# A minibinder against a Spirochaetaceae zinc/iron-chelating domain-containing protein

A phenylalanine in a loop of this target, a zinc/iron-chelating domain-containing protein from Spirochaetaceae, sits among side chains of a 91-residue helical minibinder. All complexes here are computer models, and all outcomes are predictions rather than measurements.

Target: MSNFYKKGLQFSCTQCGHCCRHDPGYVFLSEADVRQAFEFLSLPEEEFLKKYCRIVDVGFFKKVSLQEKSNYDCIFWQDGVGCAIYEARPLQCRSYPFWPAIMDSEESWVEEAKQCPGMNRGEVHSEKAIESWLGRMEREKPYKP

Starting binder: MKELQEKIEKVIDIVDVDKEKAKEFLKVFMKKAEESGLTAKDQFAAIDLLRDVVDELEEKLKEGEHDAETRAEAVEEIDKIKEELKRLRNQ

That phenylalanine is target F60. Residues belong to the binder unless marked as the target's. Each variant is compared with its parent, the best design so far.

## K to T at position 32, V to F at position 53

K32 in helix 2 hydrogen-bonds to target P24's backbone, and V53 in helix 3 touches target F61. How does binding shift, if at all?

Predicted binding shifts sharply downward. No reliable pose emerges; crowding by the larger F53 is one possible cause.

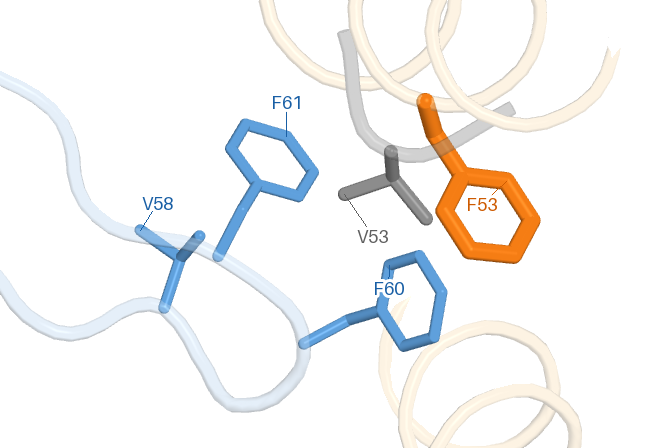
V (gray) to F (orange) at position 53, with target V58, F60 and F61 (blue). Here and below, any dashes link polar atoms that lie close in one sampled model; the text counts only contacts that most of the models share.

## D to E at position 48, E to Y at position 56, L to I at position 57

Along helix 3, D48 and E56 form salt bridges with target K63 and K144, respectively, while L57 touches target F60. Would these edits strengthen the grip?

No, the modelled grip weakens. Y56 and I57 both contact target F60, but both bridges disappear, which may explain the decline.

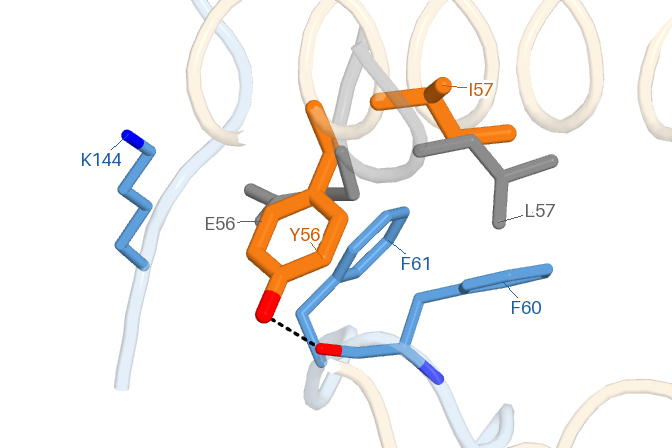
E to Y at position 56 and L to I at position 57, with target F60, F61 and K144.

## V to F at position 17, K to H at position 21, A to L at position 45

Loop residue V17 touches target F60, K21 pairs with target D57, and A45 meets target F28. How would the interaction change?

It would weaken greatly in the prediction. H21 loses the salt bridge, and other helix 2 contacts vanish, suggesting that added bulk displaces the helix.

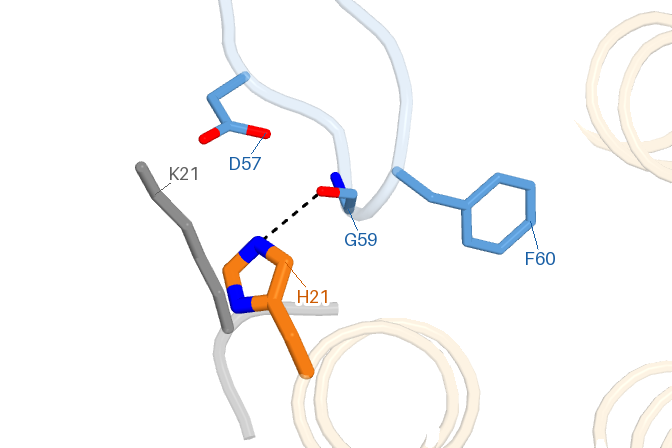
K to H at position 21, with target D57, G59 and F60.

## K to Q at position 21, D to N at position 52, E to T at position 56

The original side chains form salt bridges with target D57, K63 and K144, respectively. What is the effect on binding?

Strongly negative, as computed. No dependable pose remains, plausibly because all these charges go at once.

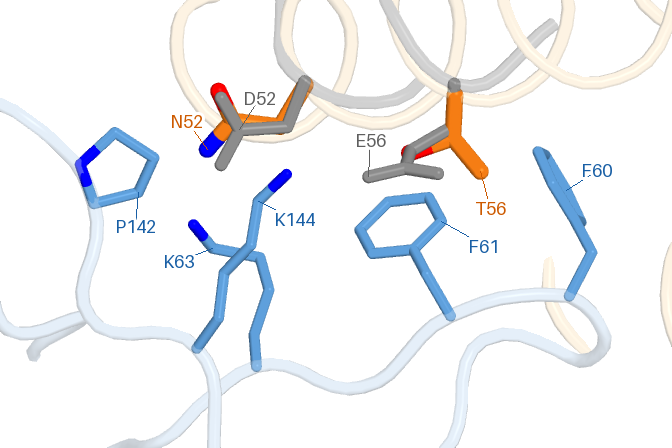
E to T at position 56 and D to N at position 52, overlaid on the parent's pose, with target F61, K63 and K144.

## K to L at position 21, K to W at position 41, F to Y at position 44

K21 pairs with target D57. In helix 3, K41 bonds to target D23's backbone, and F44 lies against target Q92, W99 and M137. Is this variant an improvement or a regression?

A predicted regression. W41 reaches target C19 and Q92, and Y44 keeps its neighbours, but lost salt bridges at positions 21 and 48 may outweigh the added packing.

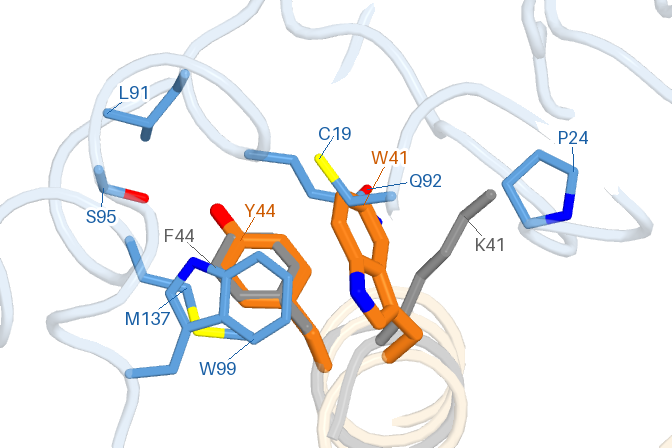
K to W at position 41 and F to Y at position 44, with target C19, Q92, W99 and M137.

## K to E at position 32, R to K at position 89

K32 bonds to target P24's backbone, and R89 in helix 4 pairs with target E138. Which way does binding shift?

It shifts upward in the model, and this variant becomes the parent. K89 preserves the salt bridge and E32 only grazes target Y26, so the contacts leave the gain unexplained.

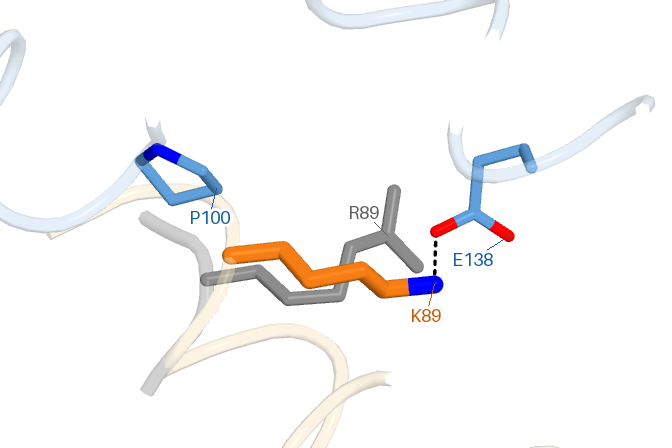
R to K at position 89, with target P100 and E138.

## F to E at position 25, I to Y at position 47, D to E at position 48

F25 covers target V56 and V58, I47 touches target P100 and M137, and D48 pairs with target K63. Would these edits tighten the grip?

No, the predicted grip loosens. Y47 hydrogen-bonds to target E138, but E48 loses the salt bridge and E25 puts charge against a hydrophobic patch, both probably costly.

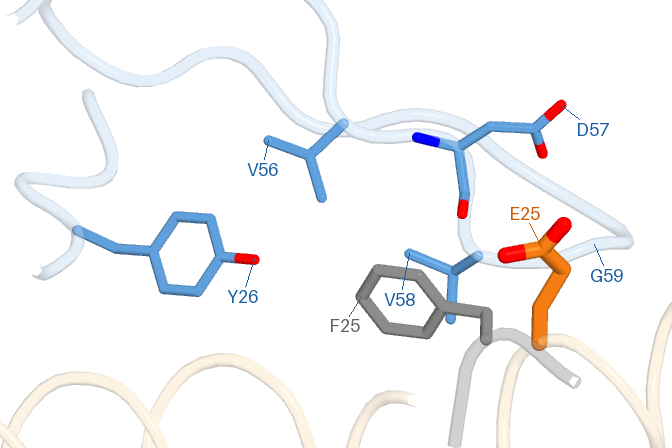
F to E at position 25, with target V56, V58 and G59.

## D to L at position 52, L to Y at position 57

D52 pairs with target K63, and L57 rests on target F60. How would the interaction respond?

It is expected to weaken severely, and no trustworthy pose appears. Leucine cannot balance the lysine's charge, a plausible cause, though Y57 may contribute.

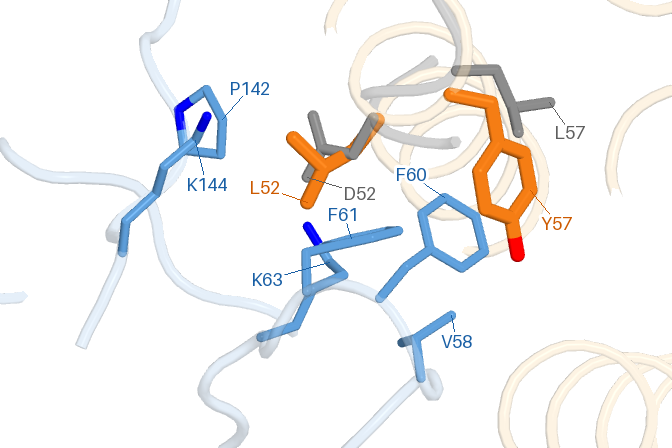
D to L at position 52 and L to Y at position 57, overlaid on the parent's pose, with target F60, F61 and K63.

## D to F at position 42, H to Y at position 66, K to M at position 89

D42 in helix 3 skims target P24, loop residue H66 has no lasting target contact, and K89 pairs with target E138. What is the predicted effect?

Positive. This variant becomes the parent. F42 settles against target Y26, which also gains a hydrogen bond from E32. M89 touches target E138 without a bridge, and Y66 stays unengaged. Better contact with the target tyrosine may drive the gain, but no edit is isolated.

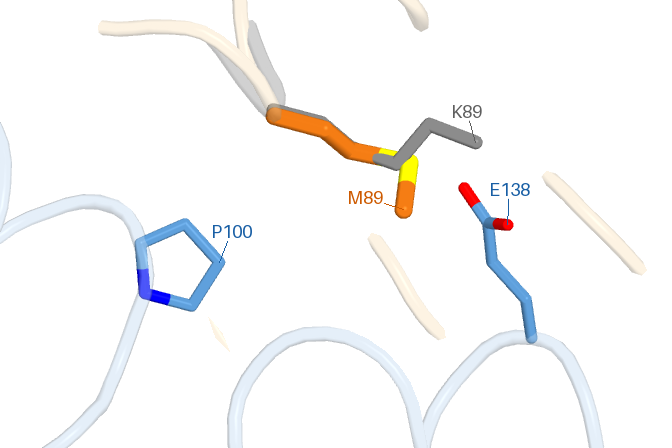
K to M at position 89, with target P100 and E138.

## E to K at position 6, I to F at position 12, I to L at position 14

Of these helix 1 residues, only I12 brushes the target, at F60. Is this an improvement or a regression?

Neither; predicted binding is on par, and the parent stays. F12 meets target F60 more fully, with no evident benefit, while K6 and L14 find no steady partner.

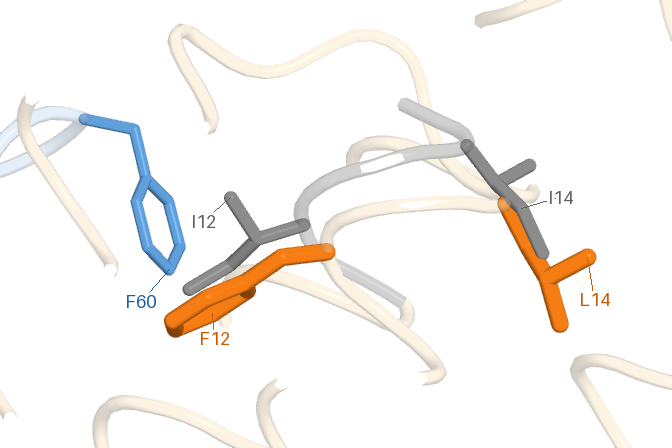
I to F at position 12 and I to L at position 14, with target F60.

## I to W at position 12, I to K at position 47

I12 grazes target F60, while I47 lies against target P100 and M137. How does binding shift?

Computed binding shifts steeply downward. W12 rests on target F60 and K47 keeps its neighbours, but R51 loses its hydrogen bond to target M137's backbone. That nonpolar patch may tolerate lysine poorly.

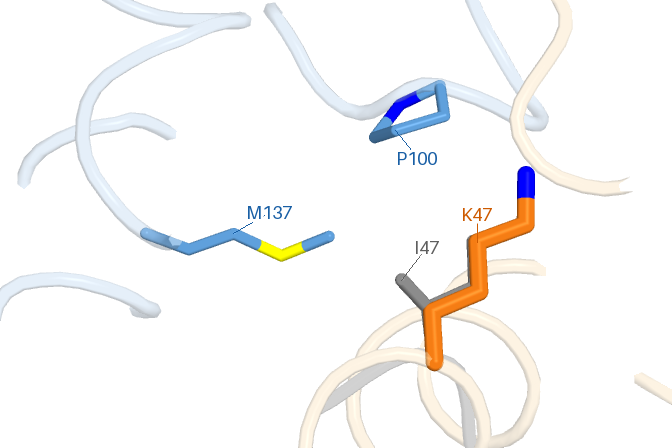
I to K at position 47, with target P100 and M137.

## A to T at position 45, M to K at position 89

A45 nestles against target Y26 and F28, and M89 touches target E138. Would these edits strengthen the grip?

No, the modelled grip weakens greatly. K89 restores its salt bridge, but target Y26 loses the E32 hydrogen bond and F42 packing. Since an earlier parent accommodates K89, the branched T45 is the likelier cause.

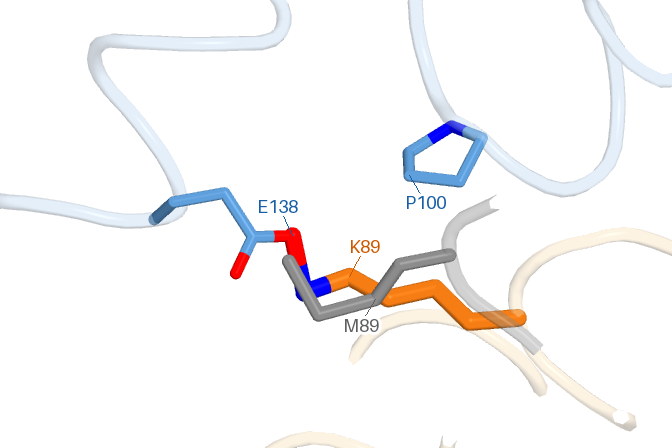
M to K at position 89, with target P100 and E138.

## E to K at position 6, I to F at position 12, I to L at position 47

E6 lacks a steady target partner, I12 skims target F60, and I47 touches target P100 and M137. How would the interaction change?

It is predicted to weaken sharply. F12 engages target F60, but L47 loses target M137. The first two edits also occur in the neutral variant above, which suggests that isoleucine's shape matters at position 47.

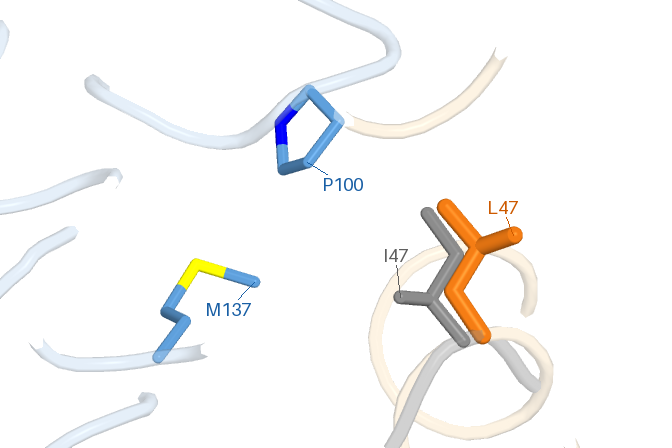
I to L at position 47, with target P100 and M137.

## A to S at position 22, K to Y at position 60, L to R at position 88

A22 sits against target F60, which binder K60 just reaches, and L88 brushes target P100. What is the effect?

Negative, by prediction. S22 and R88 keep those contacts, while Y60 disengages. A polar hydroxyl beside the target's ring may be unfavourable, though the contacts explain little.

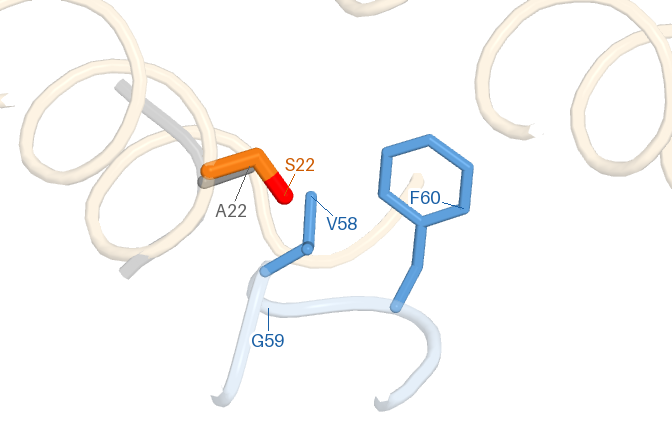
A to S at position 22, with target V58, G59 and F60.

## E to M at position 32, E to W at position 56, L to W at position 57

E32 hydrogen-bonds to target Y26, while E56 and L57 flank target F60. Is this an improvement or a regression?

A computed regression. M32 trades the hydrogen bond for contact with target F28, W57 only grazes target F60, and K21 loses its salt bridge. The bulky tryptophans may disturb the fit around the loop.

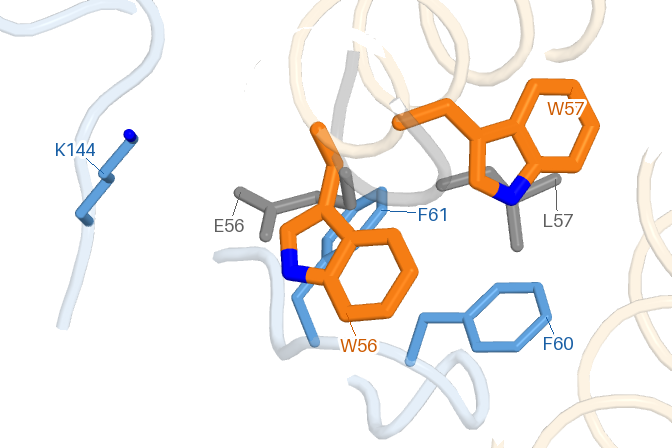
E to W at position 56 and L to W at position 57, with target F60, F61 and K144.

## F to N at position 44, L to F at position 57

F44 contacts target Q92, W99 and M137, and L57 touches target F60. How does binding shift, if at all?

It doesn't shift appreciably in the model, so the parent stays. N44 retains only target W99, and F57 still meets target F60. Either the ring at position 44 is dispensable or the edits offset each other.

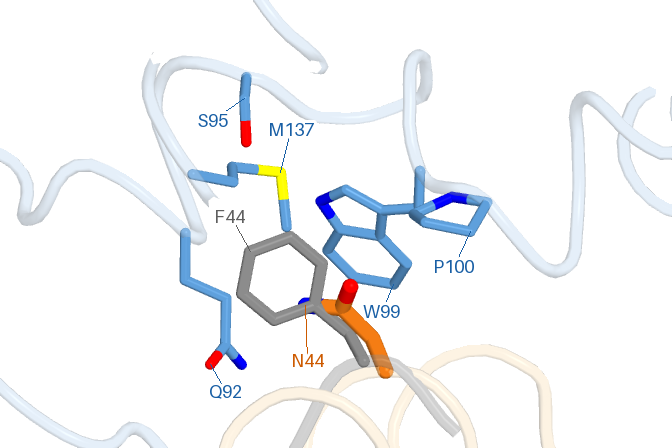
F to N at position 44, with target Q92, W99 and M137.

## The resulting design and what the target wants

The best design, predicted to bind far better than the start, carries K to E at position 32, D to F at position 42, H to Y at position 66 and R to M at position 89.

Final binder: MKELQEKIEKVIDIVDVDKEKAKEFLKVFMKEAEESGLTAKFQFAAIDLLRDVVDELEEKLKEGEYDAETRAEAVEEIDKIKEELKRLMNQ

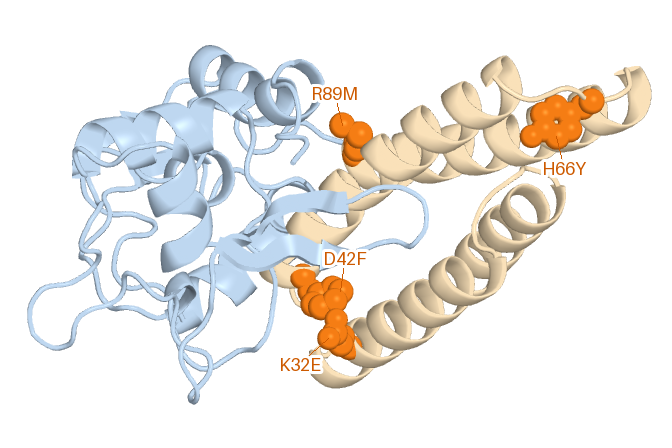
The final complex, with the target pale blue, the binder pale orange and changed side chains as orange spheres.

The predictions favor an interface carried by helices 2 and 3, although grouped edits leave individual contributions uncertain. Nonpolar V17, A22, F25, V53 and L57 cover the target's V56 to F61 stretch. A positive K21 complements target D57, and short, acidic D48 and D52 complement target K63. E32 and aromatic F42 engage target Y26 beside a small A45, while I47 fits target P100 and M137. Position 89 appears to need no salt bridge.

The models argue against removing the charges at positions 21 and 52, lengthening D48, enlarging A45 or V53, and replacing I47. Extra aromatic bulk around target F60 brings no predicted gain in any variant tried.